# Minibinder variants against a DUF3786 domain-containing protein

A loop tryptophan is the landmark of this site on the DUF3786 domain-containing protein from Desulfitobacteriaceae. Acidic residues precede it in the loop, and a second tryptophan lies on a nearby strand. All structures and binding outcomes here come from computational prediction, and none is measured experimentally.

Target sequence: MTTESQKKYRDALEHAKSEFAKRSFSKILELSGAASYDESSLVLGYGGELYRVWYPEGEITPCEDITDHILILQYLTEVCGVQPTGRWISFRELPGGNNHYGAFKLEAMDPLAKHFGNSPEKFETICQKLKGKKLAMGDIAYTIEVLPKLELALILWLADDEWPAKANILYDATASMHLNTEGLEVMAINLVEKMVAKTSIL

Starting binder: DLVDIDEDMSVEEIFDAFKDYVEANADLDDEEELEAYFELFLDDVEDSDLDQVKIDELISAFQRFFKRLIRRLRRR

Structure prediction before any mutation:
């Protein structure tokens, strides 16, 4: 990570902390799907792991990835009362998503196909560790609750000797009500990276 | 667009329209041309107003159709 990039992420984190502090703690607990830990902290599930978040400071443990830190705070700040519907939309359907679709394909969908398209057993094992639910789409698919109100559908068409794998990643139709398109993009990229990292320890 | 897609059409109707188009217009002995049509159909379907379940089913149907054609050519 470059010095300019580090500064950009630190500035974004400070902004996310500032916005997080403006939302009342009771509202965050009401809407986010997080559980109260004590008077000044909560516990939130993210990507199959539990995180403790302190209010109003916006400190998170365990969190070593600044993009996850920013993402979690933005979610807690922006999440609303609408529940996921189980209807799927593409990244292109998100506000401004068409402009960023090429990057989304390169950084999320293509790595998913590359690392799992010949390894359906690895894909299923990791999705089950993330408490995913099987979905009847593609050749093999799972829904993953990345954050309590933000679900992804991860869909694979498997490779064979003569045909390449393909992946699709879909959002619940309500996703943009809870997080902006940049945040939703980072969420999917980071999930796939975490899944790929988990294949190293299987 | 190679075929007019109506959101009320069934997956079978849409697939059959694209299949008929390929059989009428493509050189079925040209692997590169078949692969190009496959990508054009994916682009058309993915850019359509169809719901994602129908798009998913069409991707699967297109893959089965084009895999069959390509494998036949490669085995000759």
């Amino acid at each position: 990570m470059t010095t300019e990039s580090q500064k950009k992420y630190r500035d974004a984190l400070e902004h996310a902390k500032s916005e997080f502090a403006k939302r009342s703690f009771s509202k965050i607990l009401e809407l986010s799907g997080a559980a109260s830990y004590d008077e000044s902290s909560l516990v939130l599930g993210y990507g199959g792991e539990l995180y403790r978040v302190w209010y109003p400071e916006g400190e998170i443990t365990p969190c070593e990835d600044i993009t996850d830190h920013i993402l979690i705070l933005q979610y807690l700040t922006e999440v609303c009362g609408v529940q996921p519907t189980g209807r799927w939309i593409s990244f292109r359907e998100l506000p401004g998503g068409n402009n960023h679709y090429g990057a989304f394909k390169l950084e999320a969908m293509d790595p998913l196909a590359k690392h799992f398209g010949n390894s359906p057993e690895k894909f299923e094992t990791i999705c089950q560790k993330l408490k995913g639910k099987k979905l009847a789409m593609g050749d093999i698919a799972y829904t993953i609750e990345v954050l309590p109100k933000l679900e992804l559908a991860l869909i694979l068409w498997l490779a064979d000797d003569e045909w390449p794998a393909k992946a699709n990643i879909l959002y619940d139709a309500t996703a943009s009500m809870h997080l902006n398109t940049e945040g939703l993009e980072v969420m999917a990229i980071n999930l796939v990276e975490k899944m790929v990292a988990k294949t190293s320890i299987l | 667009d190679l075929v007019d897609i109506d959101e009320d059409m069934s997956v079978e109707e849409i697939f059959d329209a694209f299949k008929d188009y390929v059989e009428a217009n493509a050189d079925l002995d040209d692997e590169e041309e078949l692969e190009a049509y496959f990508e054009l159909f994916l682009d058309d379907v993915e850019d359509s107003d169809l719901d994602q379940v129908k798009i998913d089913e069409l991707i699967s149907a297109f893959q089965r159709f084009f895999k069959r054609l390509i494998r036949r050519l490669r085995r000759r």

The binder has 76 residues, so every higher residue number belongs to the target. Its helices 2 and 3 form the interface. Phe38, Phe66 and Lys67 gather around the target's loop tryptophan, Trp163, while Asp56, Ile59, Ser60 and Gln63 meet the strand tryptophan, Trp157. Each variant is made from and compared with the reference, the best design so far, which is initially the starting binder.

## The helix 3 face and flanking salt bridges

Compared with the reference, the binder carrying Asp56 to Leu and Lys67 to Trp shows a large loss of predicted affinity. Asp56 lies against Met137 and Trp157 and hydrogen-bonds to the Gly138 backbone, while Lys67 rests on Trp163. The variant cannot be placed reliably on the target. Leucine cannot make that hydrogen bond and tryptophan may crowd the loop, so either could be responsible.

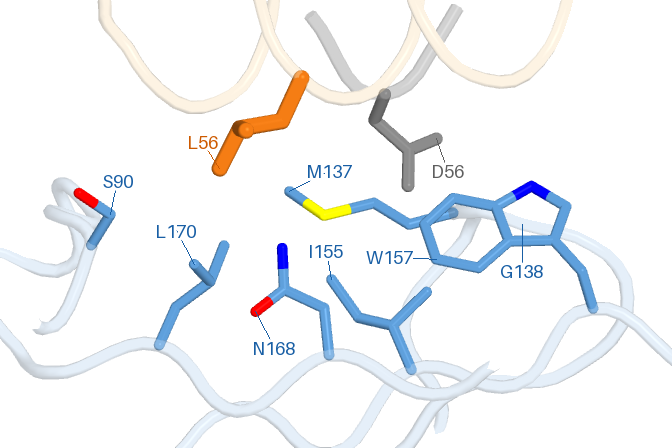
Asp56 to Leu near Met137, Gly138 and Trp157, with the old side chain gray, the new one orange and target residues blue. Throughout, dashed lines are the polar contacts of just the one model drawn; only those that persist from model to model count as bonds in the text.

Should the binder carry Ile59 to Asp and Arg71 to His, its predicted affinity falls sharply. In the reference, Ile59 contacts Trp157 and Lys166, and Arg71 forms salt bridges with Asp160 and Glu162. No dependable complex emerges, perhaps because aspartate puts charge against an aromatic surface, or because the shorter, mostly neutral histidine replaces arginine poorly.

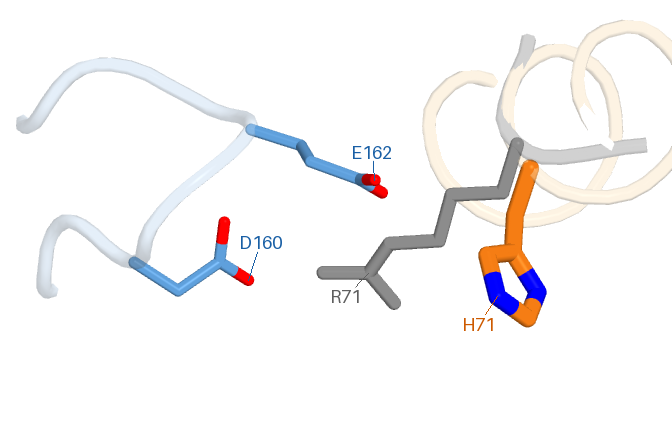
Arg71 to His, overlaid on the reference pose beside target Asp160 and Glu162.

If given Asp47 to Glu and Gln52 to Asp, the binder is expected to bind far worse. Asp47 pairs with Arg92, while Gln52 nestles among Trp88, Ile89 and Leu170 and hydrogen-bonds to Glu93. The new contacts are uncertain, but an acid at position 52 plausibly repels Glu93.

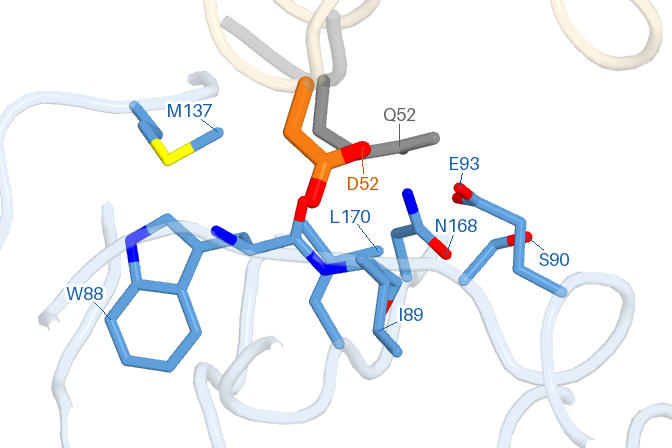
Gln52 to Asp, overlaid on the reference pose near target Trp88, Ile89, Glu93 and Leu170.

Relative to the reference, the variant with Gln52 to Glu and Lys67 to Arg has much lower computed affinity. Its position on the target is unresolved. Glutamate keeps glutamine's shape but loses the amide that can donate a hydrogen bond to Glu93. Arginine preserves the charge beside Trp163, although its broader tip could also contribute.

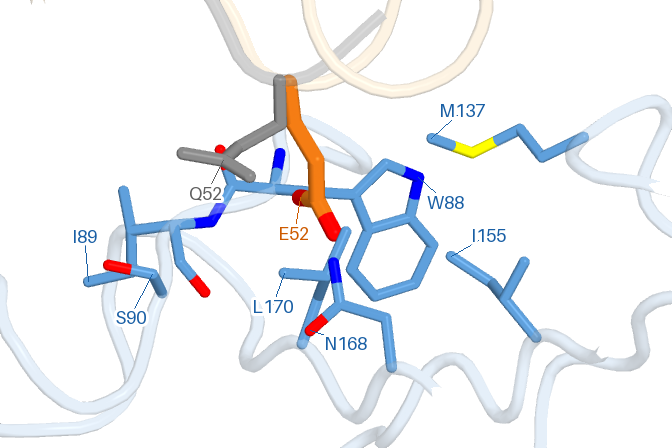
Gln52 to Glu, overlaid on the reference pose near target Trp88, Ile89 and Leu170.

Should the binder carry Glu46 to Gly and Arg71 to Asp, its modelled affinity drops steeply. Both original residues form salt bridges, Glu46 with Lys166 and Arg71 with Asp160 and Glu162, and the variant finds no clear docking position. Glycine may loosen helix 2, and aspartate would face like charges on the loop.

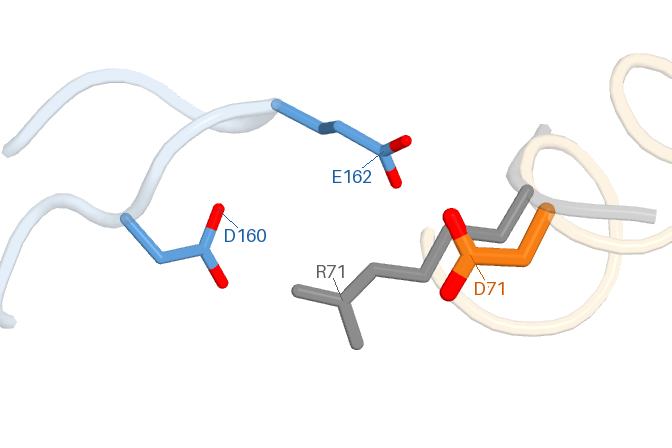
Arg71 to Asp, overlaid on the reference pose beside target Asp160 and Glu162.

## Along helix 2

If given Leu42 to Val and Asp47 to Glu, the binder is predicted to bind better. Leu42 has no consistent target contact, whereas Val42 rests against Lys166. Glu47 only grazes Arg92, the salt-bridge partner of Asp47. Elsewhere, Glu35 and Ile70 reach Trp163 and Glu46 hydrogen-bonds to Tyr101, suggesting that the helices settle differently. Neither substitution can be credited alone, and both enter the reference. Glutamate's acceptance here also points to Asp52 as the likelier problem in the earlier pairing.

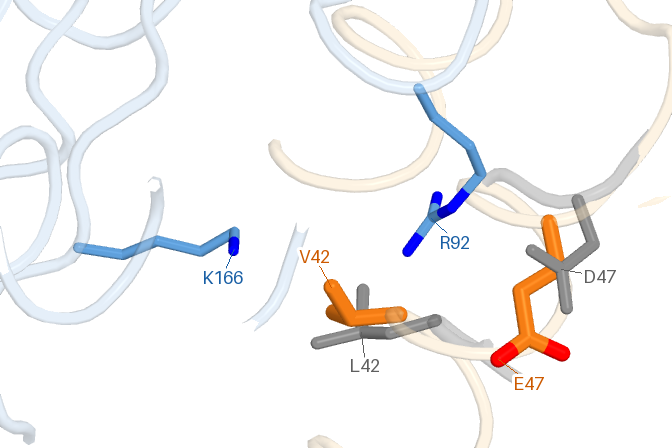
Leu42 to Val and Asp47 to Glu, with target Arg92 and Lys166.

Against this reference, the binder carrying Glu35 to Ala gains predicted affinity. Glu35 lies against Trp163, which alanine scarcely reaches, so contacts alone do not explain the gain. Removing a negative charge near the acidic loop may help. Ala35 is carried forward.

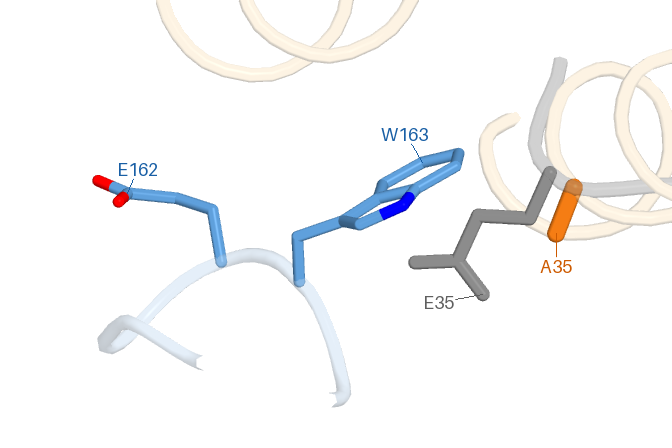
Glu35 to Ala beside target Glu162 and Trp163.

## Around Arg92 and the two tryptophans

Should the binder carry Glu47 to Asp and Asp56 to Trp, its predicted affinity falls a long way. In the current reference Glu47 does form a salt bridge with Arg92, as aspartate does in the starting binder. The variant has no trustworthy placement, but suspicion falls mainly on Trp56, which adds bulk by Met137 and Trp157 and removes the carboxylate that bonds to Gly138.

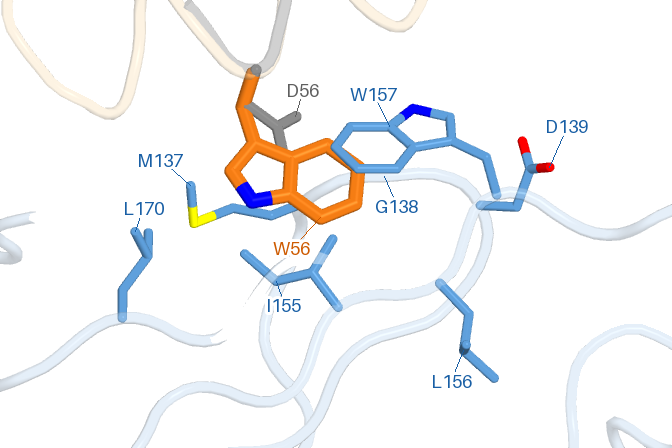
Asp56 to Trp, overlaid on the reference pose near target Met137, Gly138 and Trp157.

If given Glu47 to Trp and Lys67 to Val, the binder is expected to bind much more weakly. Lys67 now pairs with Asp160 as well as touching Trp163, so the substitutions remove charged partners for both Arg92 and Asp160. The resulting arrangement is uncertain, though valine is probably too short to do lysine's job.

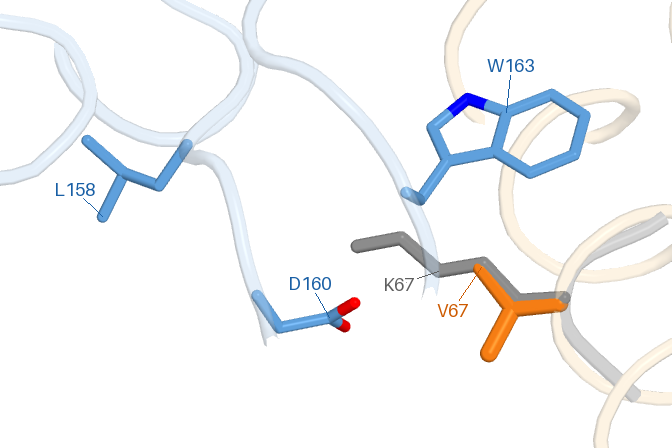
Lys67 to Val, overlaid on the reference pose near target Leu158, Asp160 and Trp163.

Compared with the reference, the variant with Asp56 to Lys and Ile70 to Arg shows a large computed loss of affinity. It has no well-defined binding geometry. Lysine cannot accept a backbone hydrogen bond from Gly138, and arginine replaces a compact hydrophobic group lying against Glu162 and Trp163. Either change could be costly.

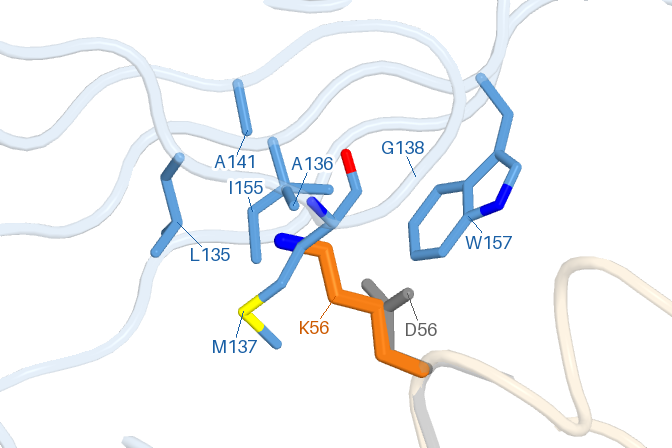
Asp56 to Lys, overlaid on the reference pose near target Met137, Gly138 and Trp157.

Should the binder carry Glu47 to Leu and Phe66 to Asp, its modelled affinity declines severely. Leucine cannot keep the salt bridge to Arg92, and aspartate trades an aromatic neighbour of Trp163 for a charge near the acidic loop. Without a reliable complex, both explanations remain inferences.

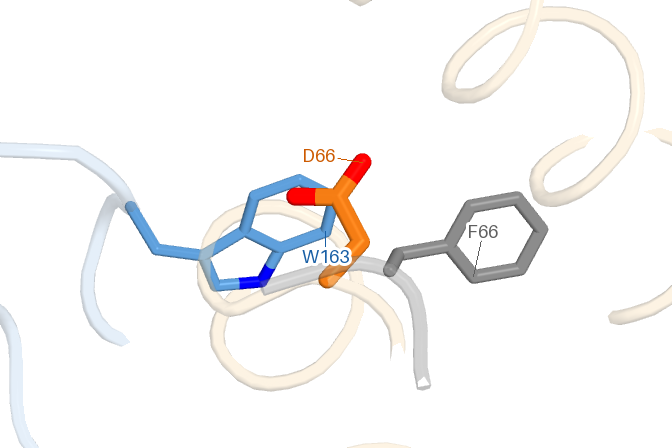
Phe66 to Asp, overlaid on the reference pose beside target Trp163.

If given Phe66 to Trp and Lys67 to Met, the binder is predicted to bind far worse. Both original side chains contact Trp163, and their replacements cannot be located with confidence. The larger ring may not fit, while methionine offers length without a charge for Asp160. Hydrophobic character alone seems insufficient here.

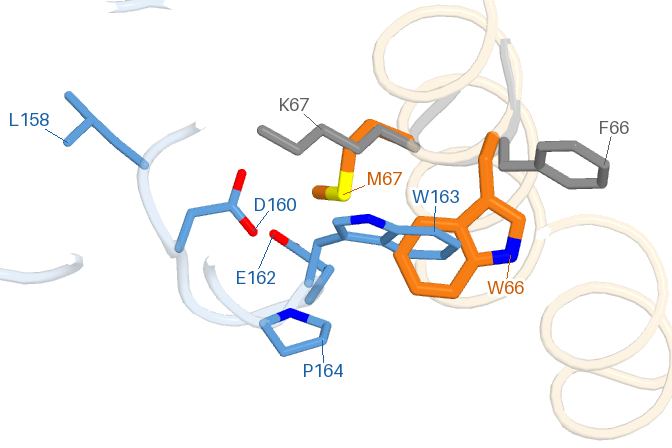
Phe66 to Trp and Lys67 to Met, overlaid on the reference pose near target Asp160 and Trp163.

## The strand surface around Trp157 and Lys166

Relative to the reference, the binder carrying Glu46 to Arg has far lower predicted affinity. Glu46 hydrogen-bonds to Tyr101 and pairs with Lys166. This substitution alone leaves the docking uncertain, probably because it brings a long, positive side chain up to the target's lysine.

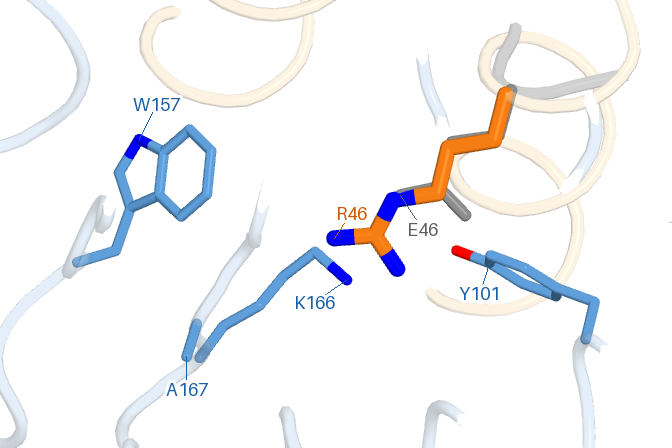
Glu46 to Arg, overlaid on the reference pose near target Tyr101 and Lys166.

Should the binder carry Gln63 to Phe and Lys67 to Tyr, its computed affinity drops sharply. Gln63 now touches both Trp157 and Trp163, and a rigid ring may fit poorly between them. Tyrosine also gives up lysine's charge pairing with Asp160. No credible complex is available to distinguish these effects.

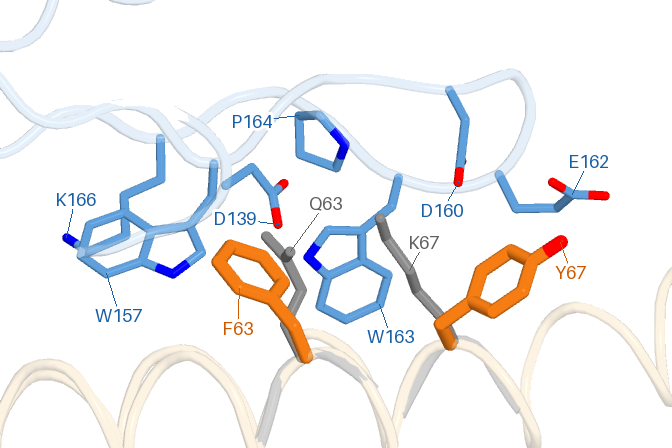
Gln63 to Phe and Lys67 to Tyr, overlaid on the reference pose near target Trp157, Asp160 and Trp163.

If given Glu46 to Ala and Gln63 to Met, the binder is expected to bind better. Met63 touches the same tryptophans as glutamine, and its flexible, nonpolar chain plausibly suits them more. Ala46 gives up the bonds to Tyr101 and Lys166 and only brushes Arg92. Meanwhile Glu39 pairs with Lys166, Val42 regains contact with that lysine, and Ala35 meets Trp163. Ile59 leaves Lys166, and the salt bridges from Lys67 to Asp160 and Arg71 to Glu162 lapse.

Both substitutions join the reference, with their separate contributions unknown. Since Glu46 is dispensable here, the earlier loss with Arg46 may owe more to the added arginine than to the missing acid.

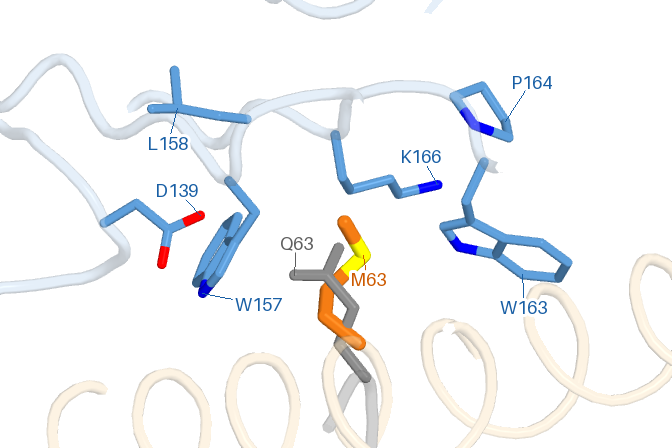
Gln63 to Met beside target Trp157 and Trp163.

Against the updated reference, the variant with Glu39 to Gly and Met63 to Trp shows a large loss of predicted affinity. Its placement is unreliable. Glycine removes the acid now paired with Lys166 and may destabilize helix 2, while tryptophan may overfill the space between Trp157 and Trp163.

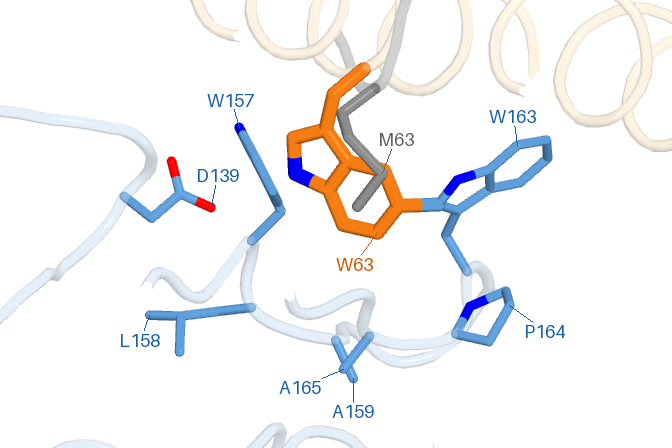
Met63 to Trp among target Trp157, Trp163 and Pro164.

Should the binder carry Asp56 to Asn and Met63 to Tyr, its modelled affinity falls greatly. Asn56 stays against Met137 and Trp157 but hydrogen-bonds to Asn168 instead of Gly138. Tyr63 keeps both tryptophan contacts, reaches Lys166, and bonds to the backbones of Pro164 and Lys166. Lys67 recovers its salt bridge with Asp160, while Ala35 leaves Trp163. These contacts do not readily explain so large a loss, though the missing Gly138 bond or the ring's bulk may matter.

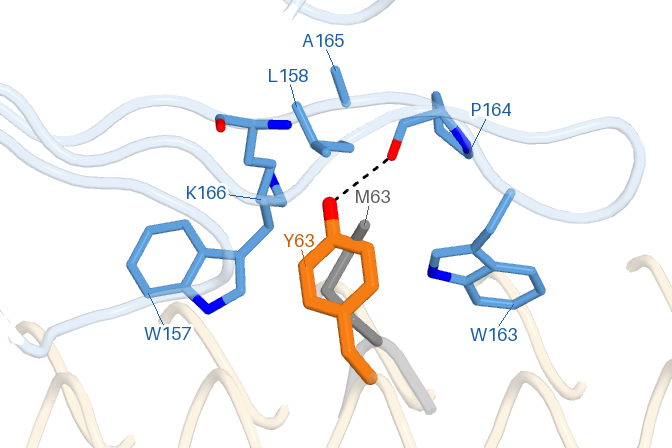
Met63 to Tyr among target Trp157, Trp163, Pro164 and Lys166.

## The Trp88 patch

If given Gln52 to Val, the binder is predicted to bind about as well as the reference. Valine keeps the contacts with Trp88, Ile89 and Leu170, adds Ser90, and loses the hydrogen bond to Glu93. That bond thus appears replaceable, suggesting that any harm from Asp52 or Glu52 comes from their charge. The reference retains Gln52.

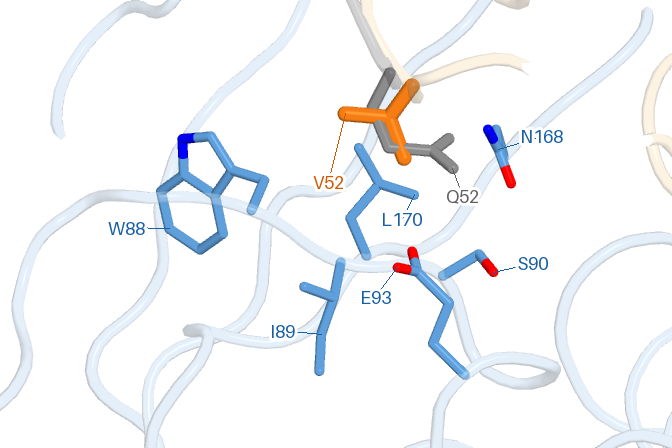
Gln52 to Val near target Trp88, Ile89, Ser90 and Leu170.

## The whole interface

The best design combines Glu35 to Ala, Leu42 to Val, Glu46 to Ala, Asp47 to Glu and Gln63 to Met. Its interface is modelled with confidence, and it is predicted to bind far better than the starting binder.

Final sequence: DLVDIDEDMSVEEIFDAFKDYVEANADLDDEEELAAYFELFVDDVAESDLDQVKIDELISAFMRFFKRLIRRLRRR

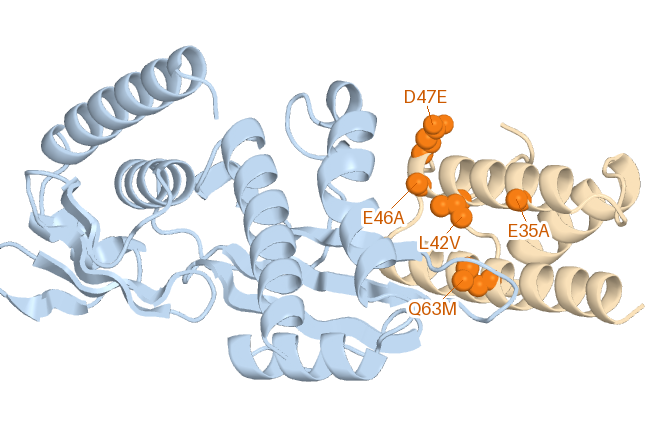
The final complex, with the target pale blue, the binder pale orange and side chains that differ from the start as orange spheres.

The predictions favor a largely nonpolar cradle for target Trp163, built from binder Ala35, Phe38, Met63, Phe66, Ile70 and the chain of Lys67. Flexible Met63 also joins Ile59 against Trp157, to which Ser60 hydrogen-bonds. Aspartate is favored at position 56, where it bonds to the Gly138 backbone, although its replacements are only tested alongside other substitutions. Position 52 accepts neutral glutamine or valine against Trp88, Ile89 and Leu170.

Around this core, the predictions favor complementary charge. Binder Glu39 pairs with target Lys166, with compact Val42 alongside and alanine sufficient at position 46. Basic residues face the acidic loop: Lys67 touches Asp160 and bonds to the Leu158 backbone, Arg71 pairs with Asp160, and Arg74 lies against Glu162.

The clearest thing to avoid is arginine at position 46. Paired substitutions also argue, less directly, against acids at 52, 59, 66 and 71, aromatic rings at 63, glycine at 39 or 46, and replacing Asp56 or Lys67.